# Fitting a nanobody to a YchJ family protein

How do you cover a surface that mixes aromatic rings with charged side chains? This site on a YchJ family protein from Pedobacter chitinilyticus spans helices, strands and loops, with tryptophans and tyrosines lying among aspartate, glutamate and lysine. A binder has to bury the greasy parts without leaving polar groups stranded.

Target sequence: MICSCSSGKPYAQCCEVYHLKEALPQSAELLMRSRYSAYALHLIDYLWDTTHPAKRQLYNKVDMAQWARANHWLKLEIVSAKKHVVEFKAYYQKGLQQYVHHERSQFKKEKEQWYYFSGDHFH

Starting nanobody: EVQLVESGGGLVQTGGSLRLSCTASGSTDDFALMGWYRQVPGTQYELVAGIRYSGELLYEDSVKGRFTISRDNAKNTLYLQMNSLKPEDTGMYYCAGLHFFLASFSWGQGTQVTVSS

Predicted structure:
Amino acid sequence: MICSCSSGKPYAQCCEVYHLKEALPQSAELLMRSRYSAYALHLIDYLWDTTHPAKRQLYNKVDMAQWARANHWLKLEIVSAKKHVVEFKAYYQKGLQQYVHHERSQFKKEKEQWYYFSGDHFH
Amino acid sequence: EVQLVESGGGLVQTGGSLRLSCTASGSTDDFALMGWYRQVPGTQYELVAGIRYSGELLYEDSVKGRFTISRDNAKNTLYLQMNSLKPEDTGMYYCAGLHFFLASFSWGQGTQVTVSS
Repeated sequence: MICSCSSGKPYAQCCEVYHLKEALPQSAELLMRSRYSAYALHLIDYLWDTTHPAKRQLYNKVDMAQWARANHWLKLEIVSAKKHVVEFKAYYQKGLQQYVHHERSQFKKEKEQWYYFSGDHFH
Repeated sequence: EVQLVESGGGLVQTGGSLRLSCTASGSTDDFALMGWYRQVPGTQYELVAGIRYSGELLYEDSVKGRFTISRDNAKNTLYLQMNSLKPEDTGMYYCAGLHFFLASFSWGQGTQVTVSS
């Protein structure tokens, strides 16, 4: 099975090690890819655990599960990746309509672990 | 991409009321939380009131019973009814949407609320 993060690698040799907690993503880009595939696989605990603790209280796991299941995840395109900032396009489908989410996201590294922190939508 | 445009701010006396509006230019179905944040001088932004994806309403303790958040899906508009306003409510109010995907926010430009004694 090719990883849904669009790396072109098999899942077992890509995001699975992060989802199984056998390794931590070592860059903002790797974390972002692992979170995209977690949405596609409905791995809500992984999404929760990789959201920065200061931001978690704004989310709800039940809502996250509902939303993840409401979408069919197509592909991810990394536009650029820097140490703390990843710009990407996420392609997904709601019913019969296809959408592109274009975002520049901020990541923070604390105690050797990367977290999603915030992002800006493109204009 | 979703743009958020606020209106309804202004100057009002203590005890008065204001209604803030926030119109979204596109679908808000991807927001985990949509709501109003305010910046009080010398502090960080704080959530005033919000509506979760599920429809659950959230209010900051200091505004409970005075402010009411609501949404009109047909008009793609979020409202904040602010009653019994106090000088402490003075600040810049921002409409914001927290996206499920990748922990990002969409922010409006802000609207000033000034409560005079």

All structures and binding changes here were computed, and none was confirmed by measurement. Residues are numbered sequentially along each chain, not by an antibody scheme.

In the starting model, the binder's CDR1 loop reached target W67, Y92 and K94, while CDR2 lay along the stretch from target L58 to W67. CDR3 met a broad patch including target Y39, Y59, W67 and W73. A script chose the mutations, applying each trial to the running best.

## 1. F100L

When F100L was introduced into the starting design, predicted binding declined sharply. In CDR3, F100 had rested against target D63, M64 and W67, with its backbone hydrogen-bonded to target Y39. The leucine variant could not be placed reliably, suggesting that this helical surface needs the broad, flat ring.

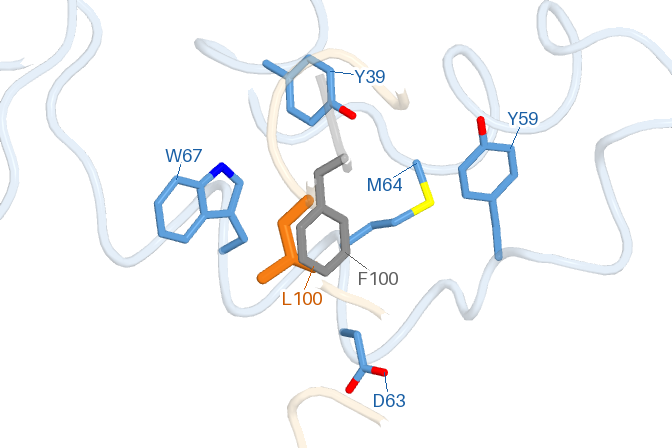
F100L, with the old side chain in gray, the new in orange, and target Y39, Y59, D63, M64 and W67 in blue. Only one of the repeated predictions is pictured each time, with dashes for its possible hydrogen bonds; the text follows the consensus of the predictions, so the two can differ.

## 2. Y53R/F100D

The predicted effect of Y53R/F100D on affinity was strongly detrimental. Binder Y53, in CDR2, and F100 had both touched target D63 and W67, and trading their rings for charges left no convincing complex. Aspartate may have been repelled by target D63, though the two mutations cannot be separated here.

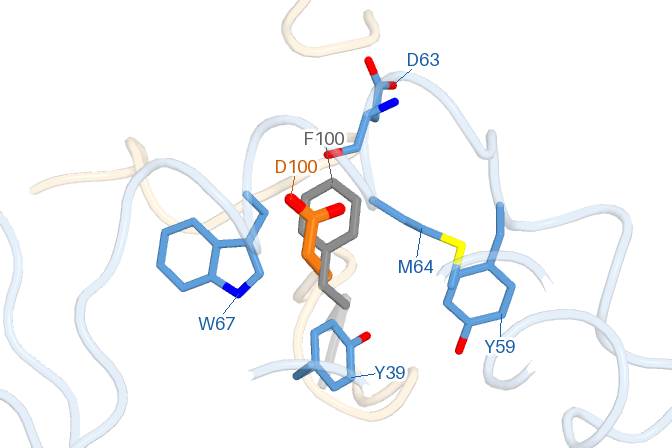
F100D with target Y39, Y59, D63, M64 and W67.

## 3. H99N

Carrying H99N, the binder was predicted to bind like the running best. This CDR3 residue lost its hydrogen bond and packing with target H121 but kept its backbone bond to target Y59. The histidine's own contacts thus seemed dispensable, and the starting design stayed.

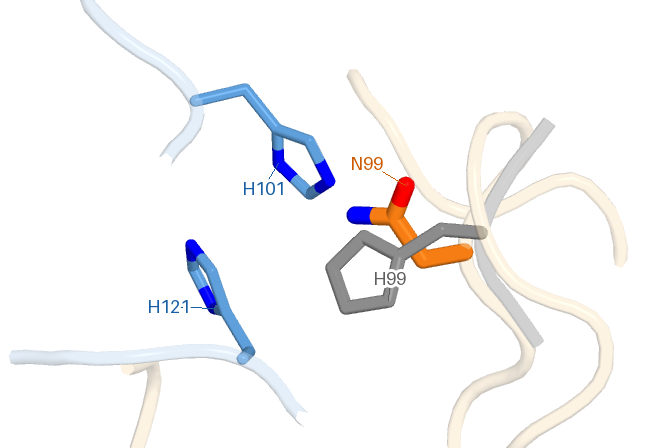
H99N with target H101 and H121.

## 4. L102V

With L102V in CDR3, modelled binding held steady. Valine still touched target E103, reached target G119 and made backbone hydrogen bonds to target Y59 and Y116. Bonds from binder H99 to target H121 and from binder F100 to target Y39 disappeared, perhaps cancelling the gains. The mutation was not kept.

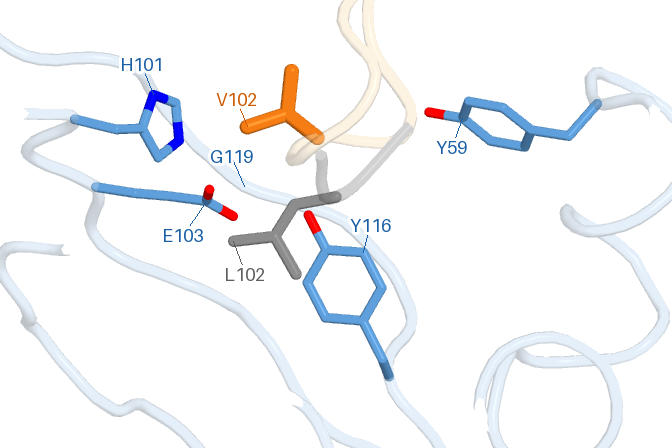
L102V, with the old binder laid onto the new pose, beside target Y59, H101, E103, Y116 and G119.

## 5. H99Y/L102V

The computed effect of H99Y/L102V on affinity was beneficial, and the pair became the running best. Binder Y99 kept the backbone bond to target Y59, while V102 added its own and lay against target F88, H101 and E103. Since valine alone had been neutral, the gain presumably came from tyrosine or from the combination.

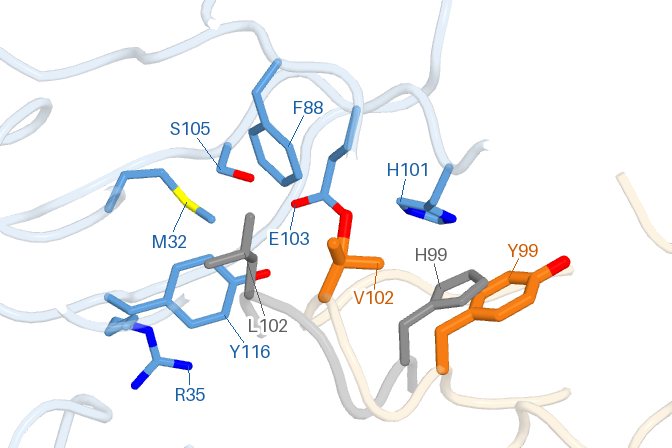
H99Y/L102V with target M32, R35, F88, H101, E103 and Y116.

## 6. Y53N

Carrying Y53N, the binder was predicted to bind far worse than the running best. The CDR2 tyrosine had covered target D63, Q66 and W67, and no dependable pose emerged without it. Asparagine is probably too short and polar to span that piece of helix.

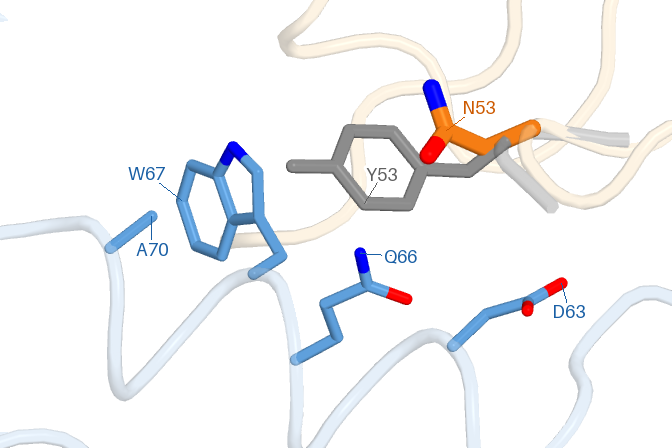
Y53N with target D63, Q66, W67 and A70.

## 7. F101R/V102L

When F101R/V102L was introduced, predicted binding fell steeply. Binder F101, in CDR3, had occupied a pocket lined by target M32, Y36, Y39, W67, W73, F88 and A90. Arginine lost most of that lining and hydrogen-bonded to target Y92, which binder D30 released. Binder L102 gained backbone bonds to target Y116 and G119. Charge at a greasy pocket is the likely problem, although it was not tested alone.

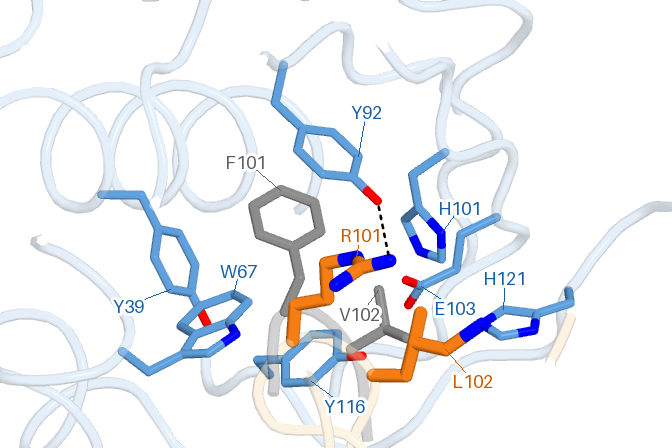
F101R/V102L with target Y39, W67, Y92, H101, E103, Y116 and H121.

## 8. D30T

The expected effect of D30T on affinity was detrimental. In CDR1, D30 had hydrogen-bonded to target W67 and Y92 and formed a salt bridge with target K94. Uncharged threonine only grazed the rings. New salt bridges, from binder D29 to target K94 and binder R52 to target D63, apparently did not make up the loss.

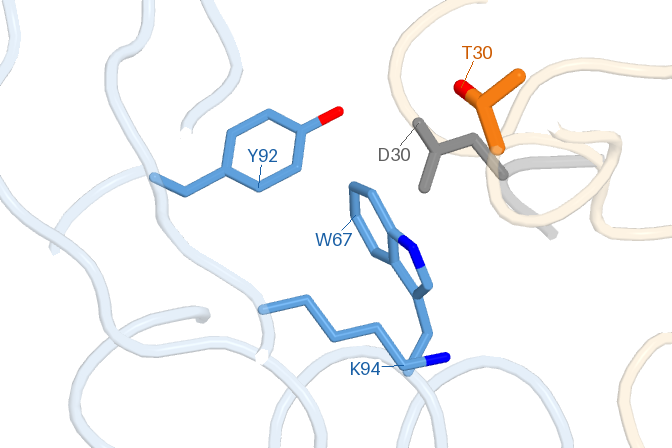
D30T with target W67, Y92 and K94.

## 9. F101L

Carrying F101L, the binder was predicted to bind far better, and it became the running best. Leucine kept target Y39, W67, W73 and F88, added H101, and gave up M32, Y36 and A90. Binder V102 took over the contact with target M32. A smaller, branched side chain may have let the loop settle more comfortably, even while touching less of the pocket.

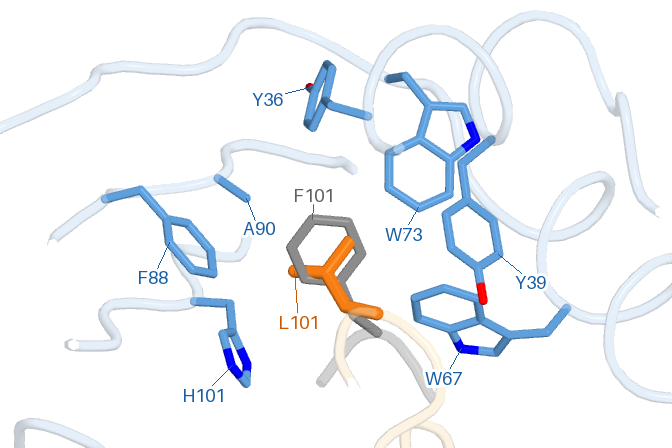
F101L with target Y36, Y39, W67, W73, F88, A90 and H101.

## 10. L101S

With L101S in the running best, modelled binding dropped sharply. Of leucine's partners, serine reached only target W67. Shrinking this far probably left the pocket underfilled, with a hydroxyl in largely nonpolar surroundings.

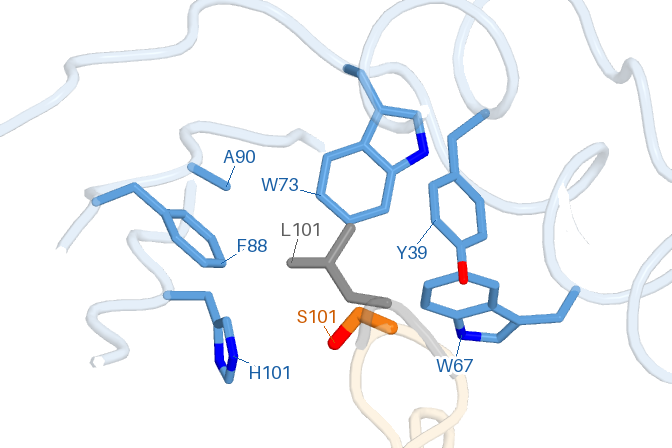
L101S with target Y39, W67, W73, F88, A90 and H101.

## 11. Y99I

The predicted effect of Y99I on affinity was strongly detrimental. In the running best, binder Y99 leaned on target H101 and H121. Isoleucine lost the latter, while binder L101 lost target F88 and binder V102 lost target M32. Asparagine had been tolerated in an earlier background, so branching next to the backbone may matter more than the missing ring.

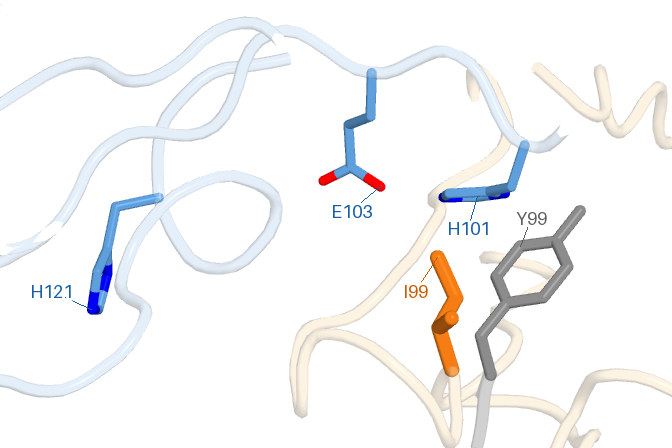
Y99I with target H101, E103 and H121.

## 12. F100I/L101F

Carrying F100I/L101F, the binder was expected to bind far worse, and its position on the target became uncertain. The pair undid the favorable leucine and removed the ring lying against target Y59, D63, M64 and W67. Earlier designs had docked with binder F101, so the lost pose hints at isoleucine, echoing F100L.

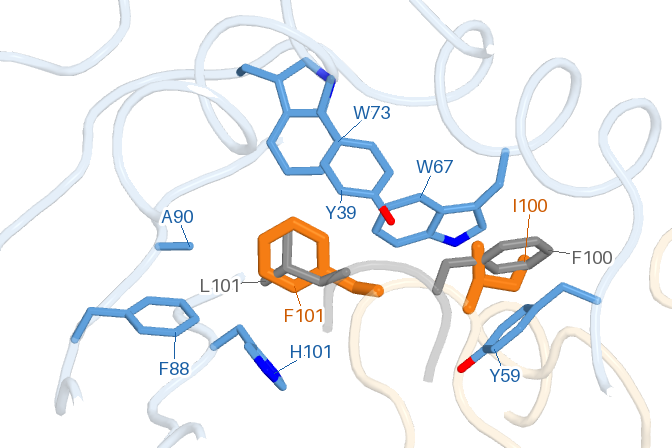
F100I/L101F with target Y39, Y59, W67, W73, F88, A90 and H101.

## 13. F100Y/V102R

When F100Y/V102R was introduced, computed binding declined steeply, leaving no trustworthy arrangement to inspect. Binder V102 had nestled against target M32, F88 and Y116, an awkward setting for a long, charged side chain. The added hydroxyl at binder position 100 might also have crowded the helix. Either mutation could be responsible.

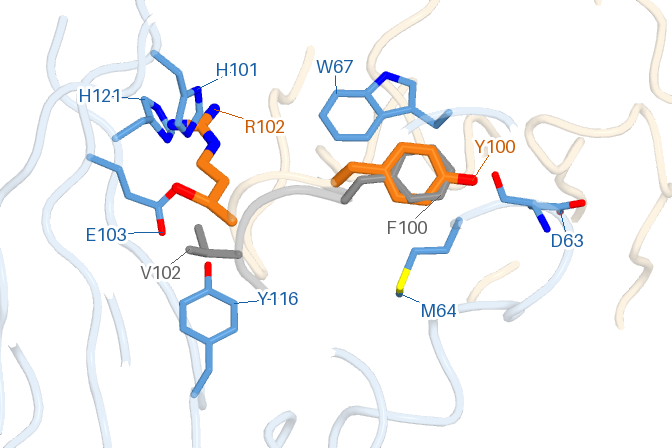
F100Y/V102R with target D63, M64, W67, H101, E103, Y116 and H121.

## 14. Y53F/S106A

Essentially no effect on affinity was predicted for Y53F/S106A, and the pair was not kept. Binder F53 held on to target D63 and W67 but lost Q66, while S106 in CDR3 had only brushed target H121. Set beside Y53N, this suggests that the ring matters more than its hydroxyl.

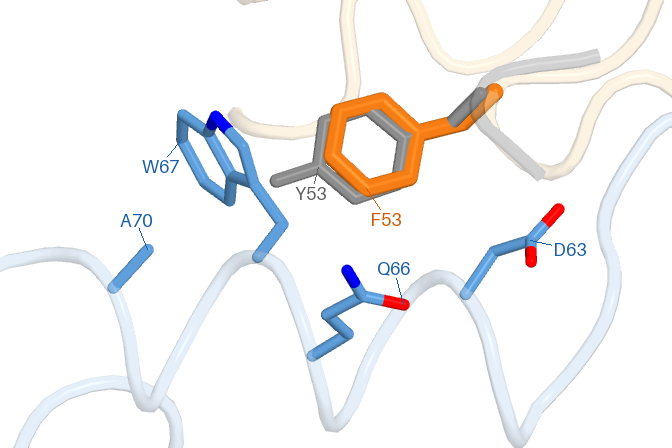
Y53F with target D63, Q66, W67 and A70.

## 15. L101M

Carrying L101M, the binder was predicted to bind far worse than the running best. Methionine touched target W67, W73 and A90 but lost Y39, F88 and H101, and binder V102 no longer packed against target M32 or Y116. The pocket appears to select for shape as well as greasiness.

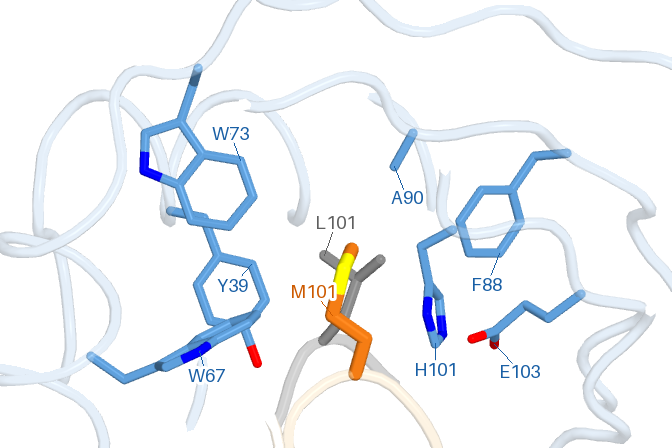
L101M with target Y39, W67, W73, F88, A90, H101 and E103.

## 16. D30T/L33R

With D30T/L33R in CDR1, modelled binding fell sharply. Threonine kept a hydrogen bond to target Y92 but lost W67 and K94. Arginine hardly reached target L58, where binder L33 had made a hydrophobic contact. D30T had already hurt in an earlier background, and L33R may have added to the cost.

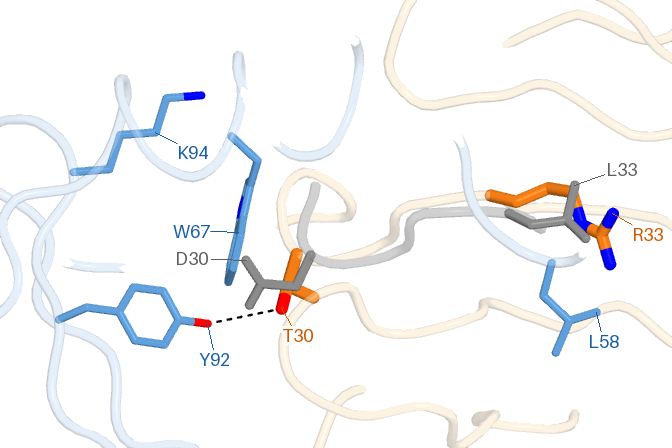
D30T/L33R with target L58, W67, Y92 and K94.

## 17. A32P

The computed effect of A32P on affinity was strongly detrimental. Proline touched target Y59 as alanine had, but binder D29 lost its backbone bond to target W67, and binder D30 let go of target Y92. Proline's constrained backbone may have bent CDR1 away from those partners.

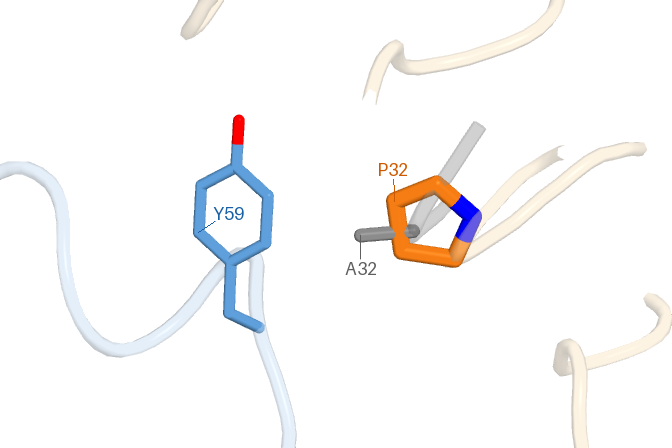
A32P with target Y59.

## 18. A103P

Carrying A103P, the binder was predicted to bind better, and the mutation was kept. Like alanine, this CDR3 proline touched target K55, Y59 and Y116 and made a backbone bond to K55. Binder E1 gained a hydrogen bond to target H121, while binder L101 exchanged target Y39 and F88 for A90. These contacts do not clearly explain the gain; proline may have stiffened an already suitable loop shape.

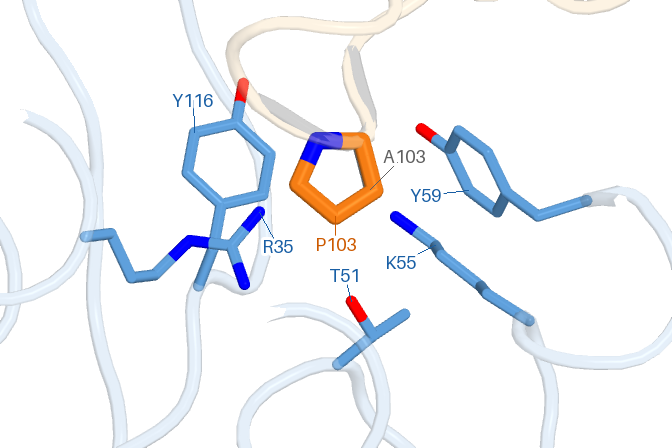
A103P with target R35, T51, K55, Y59 and Y116.

## What this target wants

The best design overall carried H99Y/F101L/L102V/A103P. It had a confidently modelled interface and was predicted to bind far better than the start.

Final nanobody: EVQLVESGGGLVQTGGSLRLSCTASGSTDDFALMGWYRQVPGTQYELVAGIRYSGELLYEDSVKGRFTISRDNAKNTLYLQMNSLKPEDTGMYYCAGLYFLVPSFSWGQGTQVTVSS

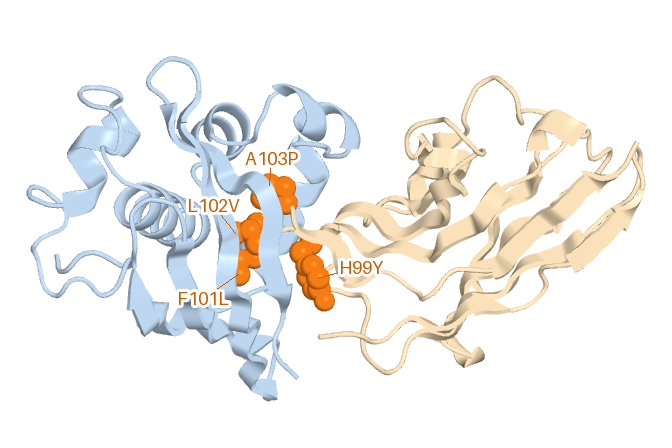
The whole final complex, with the target in pale blue, the binder in pale orange and the side chains that differ from the start as orange spheres.

The predictions favor a hydrophobic CDR3 of quite particular shape. On the binder, that means phenylalanine at 100 against target M64 and W67, and leucine at 101 in the pocket by target W67 and W73. Around them, they favor tyrosine at 99 together with valine at 102, and proline at 103. In the other loops, they favor an aromatic ring at binder position 53 over target D63 and W67, and aspartate at binder position 30 to engage target W67, Y92 and K94.

They argue against replacing the binder's rings at 53 and 100 with non-aromatic residues, and against isoleucine at 99, serine or methionine at 101, and proline at 32. Arginine at 33, 53, 101 or 102 also looks risky, although each was tried only alongside another mutation.